# Tuning a minibinder against a MerR family regulator

The surface this binder covers is a patchwork of helices and loops, where leucines, isoleucines and aromatic rings lie among charged and polar side chains. It belongs to a bacterial MerR family transcriptional regulator. An 89-residue minibinder meets it with helices 1 and 4 and the loop after helix 1.

Target: MDIKAQKEWLRIGQVARRLDISVETIRMYERAGLFIPQRLENGQRVYDEEDVHWLSCIRKLINEQGLNIEGVRRLLSLLPCWELKPCSSESMQSCPAYTGTYKKPCWMMKDELAIECQQADCRTCAVYRSAARCDNLKVLLFRHIAAGSSKA

Starting binder: NMIDILLRLLKKIAEIFYLFPNPDLKIADEAMRIYRDIYRERNKLGDKKIAKKFRRRLRKLKRRVKDNPIKKMLVEYMERIFEEIVKNQ

Predicted starting complex, target first:
């Protein structure tokens, strides 16, 4: 059974209507790297319910909480990817996502990550998917500190 | 090096305060100054008087931004990172 063939896909116009934002706004989030669209084999962009939820969260961060695009990138760069997916201690210690040297989330700097991350599909990665479910962004961001404290 | 990583994270968080439209420069400057002062005193944070001063500055900053949930969360994150730095003295 092909799970992609059974999935309900939305087109950008349907997403824009559901979120009450313009198609151009959605495309701006994509160009800014905040959002990774799913593409069919013919290259057409398609969206699922999780994509709609993540786009809603991005809009909220900007329109309601007052961050600009770079602010959203910086906030997302704080995600503790080593807590959200398995990562070897050696890869982690040398990875710019862990050492804190970058100003954007790992899916926007893929070429600079460990080889196993460079070859992975970021759209399906636990890091991106956890951010995209953004219901408890504070909980996600604090996992790094909370995990360290509880293990003491 | 855990303390160096925590200090870089603290810096990244403080820098976000400049990334709001029409940022409150007094707030953003104080966040960065707290980072710089913690960095300067990084080997002395086991001193209870020094640590207490930074806790007080962070609480004051948190009160000044309480009406913005993201800014409040950022100061809370700075507080937790600071405590982790102190713990690793």
């Amino acid at each position: 059974m092909d799970i992609k063939a059974q999935k309900e896909w939305l087109r950008i116009g349907q997403v824009a209507r559901r979120l009450d934002i313009s198609v151009e706004t959605i495309r701006m989030y994509e160009r800014a790297g905040l959002f990774i669209p799913q593409r069919l084999e013919n290259g057409q962009r398609v969206y699922d319910e999780e994509d709609v939820h993540w786009l809603s969260c991005i809009r909220k961060l900007i329109n309601e909480q007052g961050l600009n695009i770079e602010g959203v990138r910086r906030l997302l760069s704080l995600l503790p990817c080593w807590e959200l997916k398995p990562c070897s201690s050696e890869s982690m210690q040398s990875c710019p996502a862990y050492t804190g040297t970058y100003k954007k989330p790992c899916w926007m700097m893929k070429d600079e990550l460990a080889i196993e991350c460079q070859q992975a599909d970021c759209r399906t990665c636990a890091v991106y998917r956890s951010a995209a479910r953004c219901d408890n962004l504070k909980v996600l961001l604090f996992r790094h500190i909370a995990a360290g404290s509880s293990k003491a | 090096n855990m303390i160096d990583i925590l200090l870089r994270l603290l810096k990244k968080i403080a820098e976000i305060f400049y990334l709001f439209p029409n940022p409150d420069l007094k707030i953003a400057d104080e966040a960065m100054r707290i980072y710089r002062d913690i960095y300067r005193e990084r080997n002395k944070l086991g001193d209870k008087k020094i640590a207490k001063k930074f806790r007080r500055r962070l609480r004051k900053l948190k009160r000044r931004v309480k009406d913005n949930p993201i800014k409040k969360m950022l100061v809370e994150y700075m507080e937790r990172i600071f405590e982790e730095i102190v713990k690793n003295q």

Every structure and outcome here is computed, with effects judged by comparing predicted interfaces rather than by measurement. Each variant builds on the best design so far.

## 1. R8F+I16A

Relative to the starting design, R8F+I16A greatly weakens the predicted association. In helix 1, Arg8 hydrogen-bonds to the backbone of target Thr99, and Ile16 rests against target Arg74. Phenylalanine cannot make that bond and alanine offers less surface, but with no reliable pose for the variant, neither can be singled out.

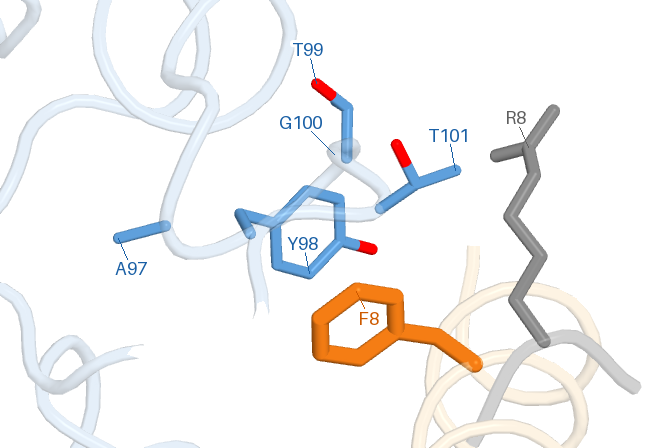
R8F near target Tyr98, Thr99 and Gly100, with the old side chain gray, the new one orange and the target blue. Dashes in these pictures mark polar contacts in a single prediction; the text counts only contacts that most of the models share.

## 2. I81M

With I81M, predicted binding stays about where it was. Either side chain leans on target Ile145 from helix 4, suggesting that this hydrophobic contact tolerates a change of shape. Ile81 stays.

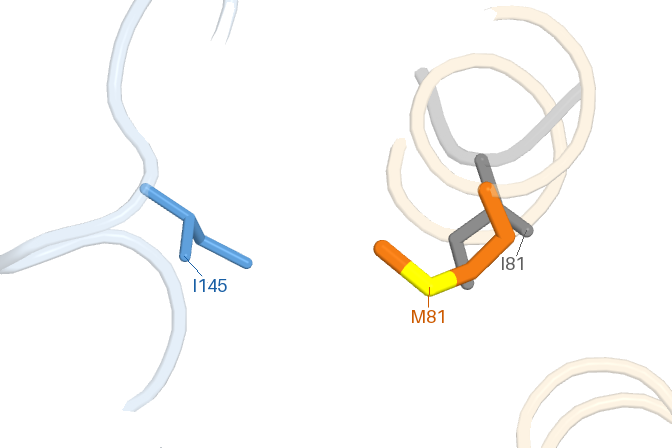
I81M beside target Ile145.

## 3. I13F+R80M

If I13F+R80M goes ahead, the starting design is expected to remain the far better binder. Ile13 touches target Leu78, while Arg80 lies across target Phe142 and Ile145. A ring at 13 might crowd the interface, and methionine removes a charge, but the placement is too uncertain to test either idea.

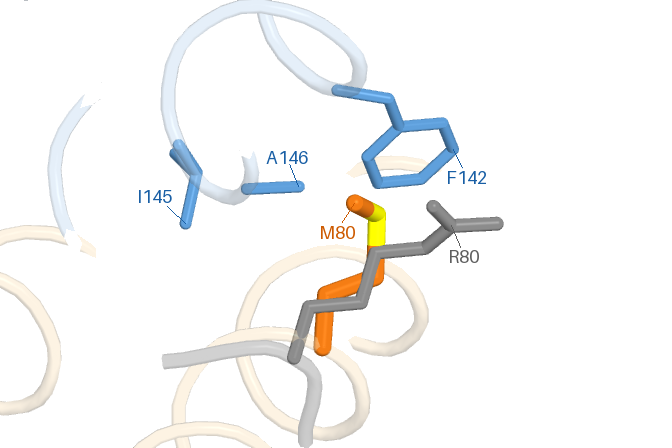
R80M with target Phe142, Ile145 and Ala146.

## 4. E15R+I16V+I81A

Modelled binding after E15R+I16V+I81A is reduced. Glu15 forms a salt bridge with target Arg74, so arginine here plausibly brings repulsion. The other mutations trim side chains touching target Arg74 and Ile145. No dependable pose emerges, and the cause stays open.

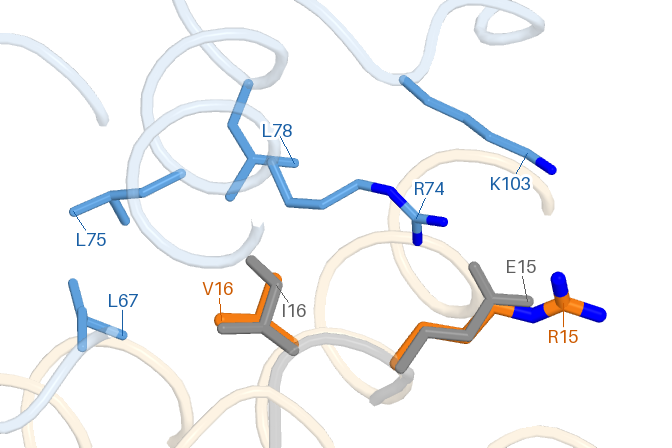
I16V and E15R around target Arg74, Leu75 and Leu78.

## 5. L19I+F20I

L19I+F20I leaves the predicted association essentially unaltered. In the binder's loop, position 19 keeps target Glu70 and Arg74 but loses Gly71 and its backbone hydrogen bonds to Asn68. Position 20 keeps target Leu67 but loses Gly66. The contacts don't explain why this costs so little, and neither mutation is kept.

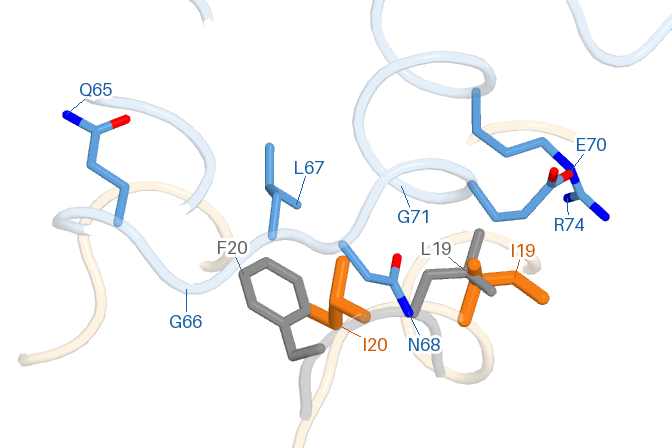
L19I and F20I along target Gly66, Leu67, Asn68, Glu70 and Arg74.

## 6. M73F+L74R

When it comes to M73F+L74R, predicted binding gets much worse. In helix 4, flexible Met73 nestles among target Lys138, Leu141 and Phe142, and Leu74 just grazes target Leu75. A rigid ring or a new charge could disturb this largely hydrophobic patch, though the model finds no convincing arrangement to inspect.

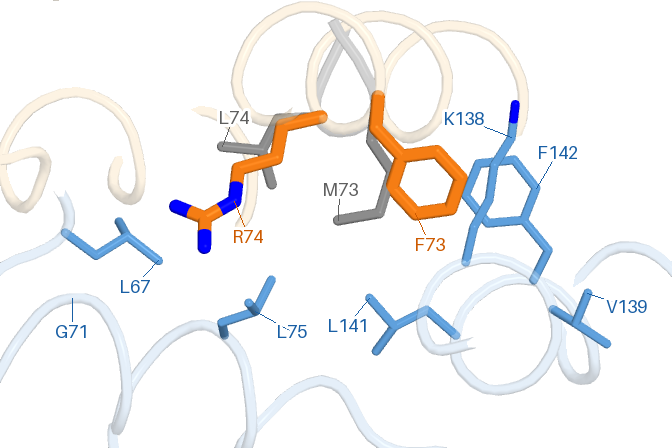
M73F and L74R, laid onto the earlier design's pose, near target Leu75, Lys138, Leu141 and Phe142.

## 7. E76N

With E76N, the starting design is expected to stay the better binder. Asparagine still touches target Phe142 but gives up the salt bridge from Glu76 to target Lys138. That charge pair probably matters, since a new contact between binder Met73 and target Leu75 does not compensate.

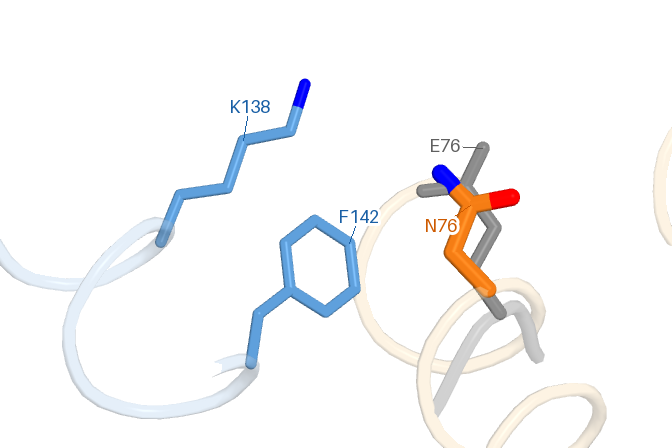
E76N facing target Lys138 and Phe142.

## 8. F20K

Computed binding after F20K is sharply reduced. Phe20 covers target Gly66 and Leu67, and with lysine the binder has no trustworthy pose. Isoleucine was tolerated here in variant 5, so the likely trouble is putting a charge on a nonpolar spot.

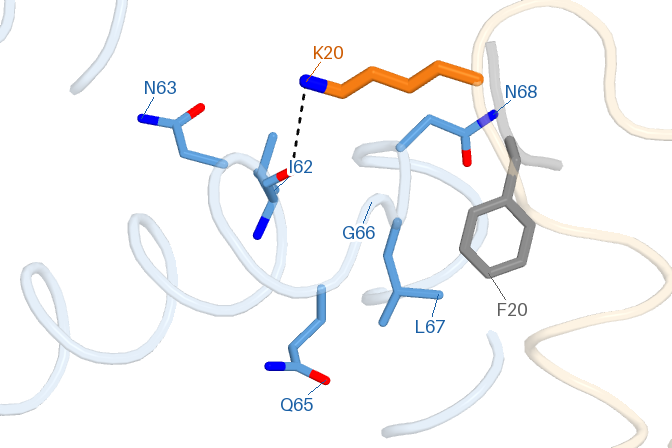
F20K by target Gln65, Gly66 and Leu67.

## 9. K12R

K12R strengthens the predicted association and becomes the best design so far. Like lysine, arginine hydrogen-bonds to the side chain and backbone of target Ser77 and touches Leu78 and Gly100, but it drops the bond to the Tyr102 backbone. Its broad, flat tip may fit this site well, although the contacts alone don't account for the gain.

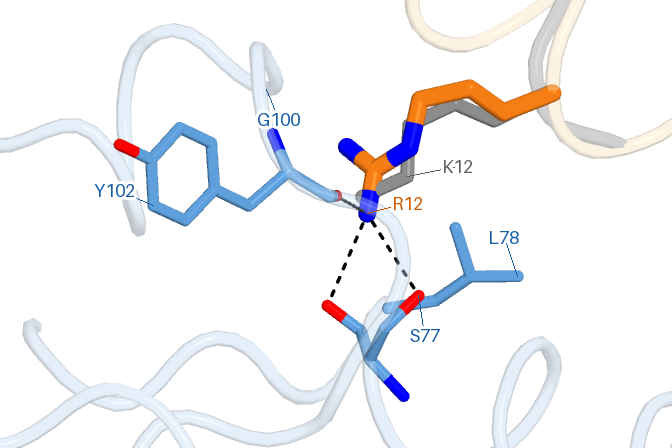
K12R among target Ser77, Leu78, Gly100 and Tyr102.

## 10. R12Y

With R12Y, modelled binding gets worse. Tyrosine hydrogen-bonds to target Ser77 and the Tyr102 backbone and reaches Arg74 and Lys103, but loses the Ser77 backbone. Binder Ile5 and Arg8 also let go of target Tyr98 and Thr99, hinting that the stiff ring shifts helix 1. Arg12 stays.

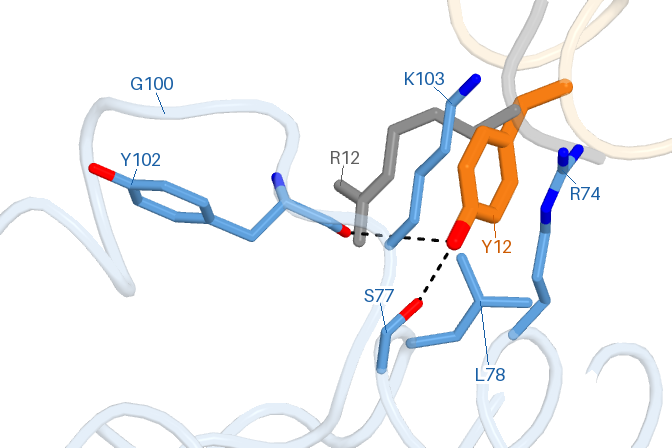
R12Y among target Arg74, Ser77, Leu78, Tyr102 and Lys103.

## 11. I5V

If I5V goes ahead, the best design so far is predicted to keep its lead. Ile5 reaches target Tyr98, whereas valine only brushes target His144. Binder Met2 picks up target Gly148, but position 5 seems to need the longer reach.

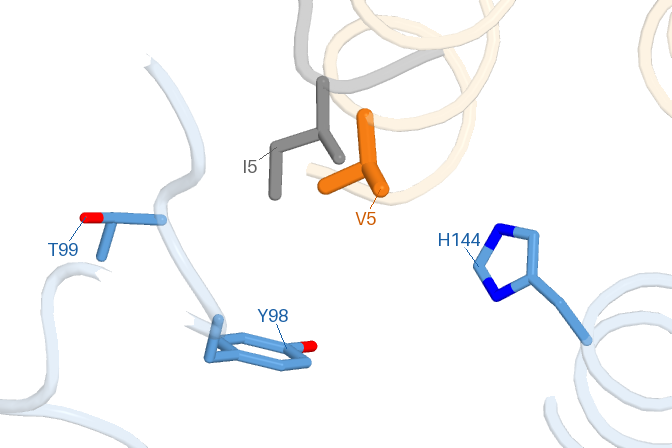
I5V near target Tyr98, Thr99 and His144.

## 12. I5L+F20Y+P21K

Predicted binding after I5L+F20Y+P21K is improved, and all three are carried forward. Leu5 adds target Thr99 to Tyr98, and Tyr20 keeps the ring over target Gly66 and Leu67. Lys21 trades proline's contact with target Leu67 for Ile62 and Asn68. Unlike proline, it has a backbone NH, which may enable its new backbone hydrogen bond with target Gly66. Binder Leu19 loses a bond to target Asn68, and no single mutation can claim the gain.

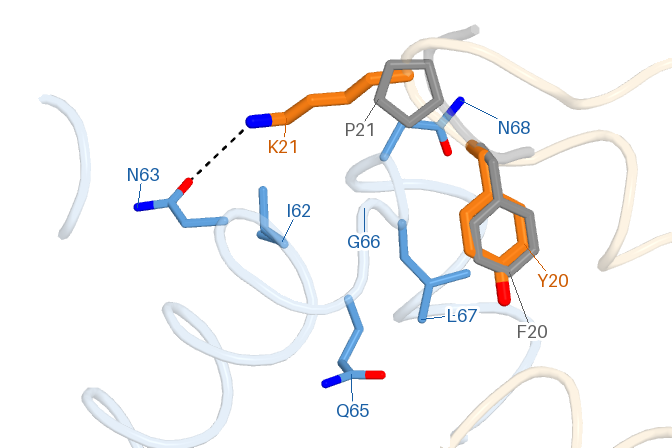
P21K and F20Y along target Ile62, Gly66, Leu67 and Asn68.

## 13. R8A

R8A does not appreciably alter the predicted association. Alanine loses the hydrogen bond to the backbone of target Thr99 and makes no lasting contact. That bond looks dispensable, so its loss alone is unlikely to explain variant 1. Arg8 nevertheless remains.

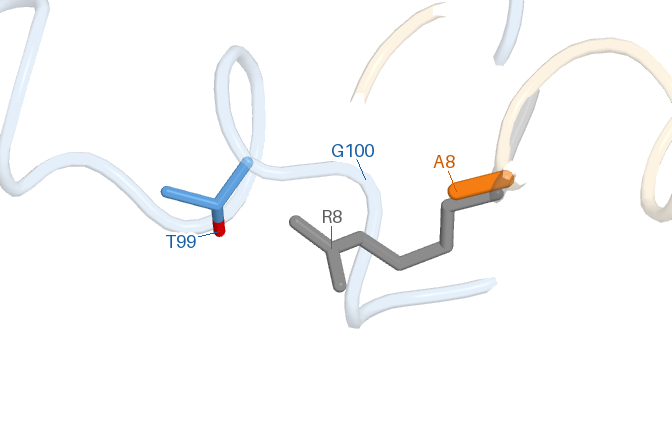
R8A near target Thr99 and Gly100.

## 14. L74Q+E84L

As for L74Q+E84L, modelled binding holds roughly steady, and neither is kept. Gln74 gives up a marginal contact with target Leu75, which binder Met73 now touches. Leu84 still meets target Ile145 and replaces glutamate's hydrogen bond to Ser149 with simple contact. Binder Tyr77 loses its bond to the backbone of target Leu141, so gains and losses may cancel.

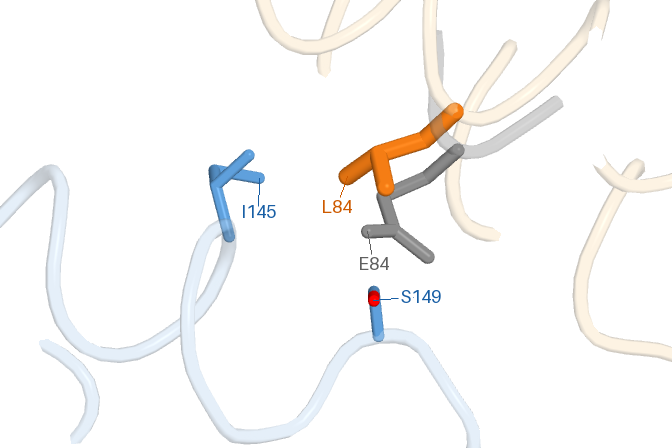
E84L beside target Ile145 and Ser149.

## 15. R12K+R80E+I81V

With R12K+R80E+I81V, the best design so far is expected to be about matched, and it stays. Lys12 swaps the backbone of target Ser77 for that of Tyr102. Glu80 keeps target Phe142 but loses Ile145, which Val81 still touches. Either arginine's edge at 12 depends on context, or the other mutations offset its loss.

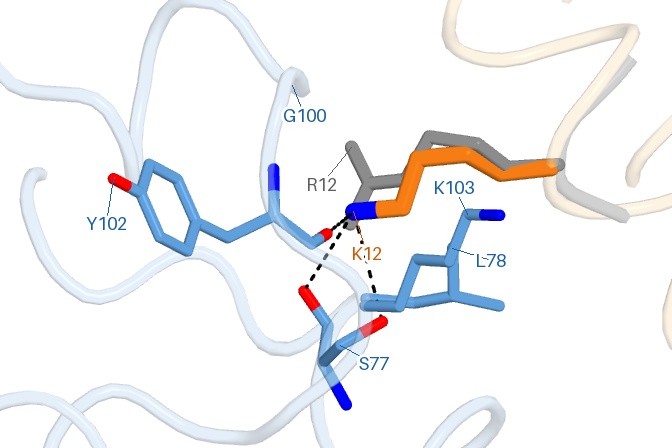
R12K among target Ser77, Leu78, Gly100 and Tyr102.

## 16. E15Q+Y20L+P69K

Computed binding after E15Q+Y20L+P69K is greatly reduced. Gln15 loses the salt bridge and hardly reaches target Arg74. Leu20 still covers target Gly66 and Leu67, but binder Lys21 slips off target Asn68. Lys69 replaces proline's contact with target Gln65 by a backbone hydrogen bond. The broken charge pair is a reasonable suspect, as in variant 4, though neither variant isolates it.

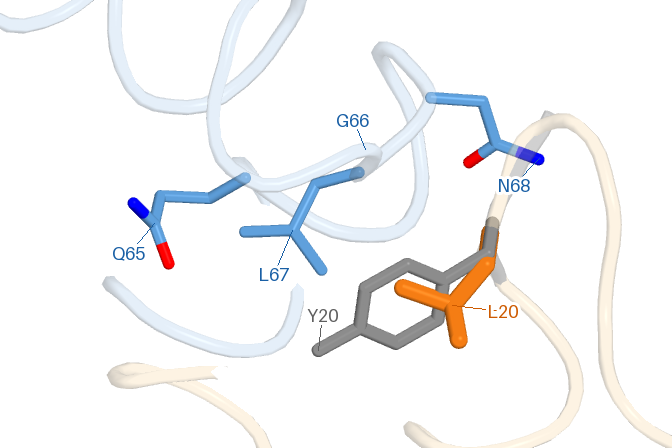
Y20L by target Gln65, Gly66, Leu67 and Asn68.

## 17. L5Y+E84I

Relative to the best design so far, L5Y+E84I strengthens the predicted association, and both are kept. Tyr5 leaves target Thr99 but spans Trp82, Tyr98 and His144, hydrogen-bonding to the histidine. A ring with a polar tip seems well suited to this aromatic cluster. Ile84 lies against target Ile145 and Ser149, without glutamate's hydrogen bond. Binder Met73 gains target Phe142 and binder Tyr77 gains His144, while binder Ile81 loses Ile145. The credit belongs to the pair.

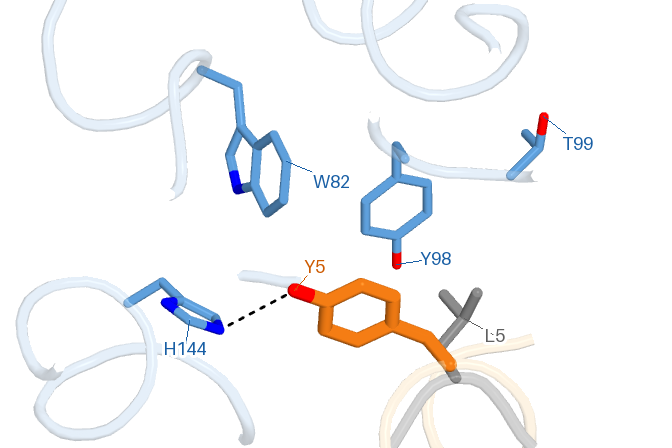
L5Y among target Trp82, Tyr98, Thr99 and His144.

## What this target wants

Variant 17 is the best overall. It carries I5Y+K12R+F20Y+P21K+E84I, has a confidently modelled interface, and is predicted to bind far better than the starting design.

Final binder: NMIDYLLRLLKRIAEIFYLYKNPDLKIADEAMRIYRDIYRERNKLGDKKIAKKFRRRLRKLKRRVKDNPIKKMLVEYMERIFEIIVKNQ

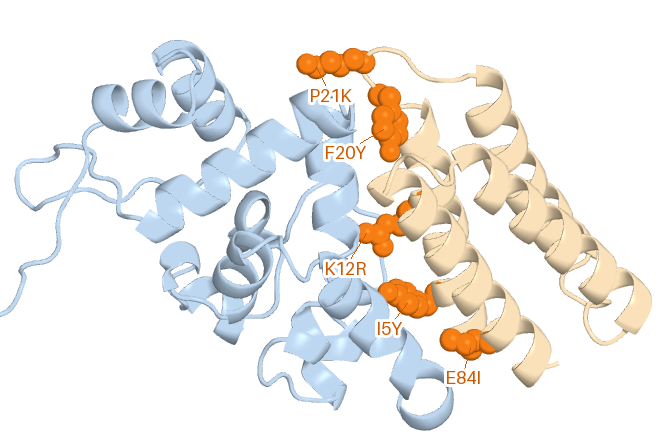
The final complex, with the target pale blue, the binder pale orange and side chains that differ from the start as orange spheres.

Along binder helix 1, the predictions favor a large side chain at 5, with tyrosine reaching the target's aromatic cluster. They also favor arginine at 12 beside target Ser77 and, less directly, glutamate at 15 opposite target Arg74. In the loop, they favor a nonpolar or aromatic residue at 20 over target Leu67, with Leu19 and Lys21 making backbone hydrogen bonds on either side.

On helix 4, they favor an acid at 76 for target Lys138. Met73, Tyr77 and Ile84 cover the hydrophobic stretch of target Leu141, Phe142 and Ile145, though none is tested alone. Positions 8 and 81 look more forgiving.

The predictions argue against valine at 5, tyrosine at 12, lysine at 20 and removing the charge at 76. Losing the acid at 15, shrinking Ile16, or putting rings at 13 or 73 also looks risky, though that evidence comes only from combined mutations.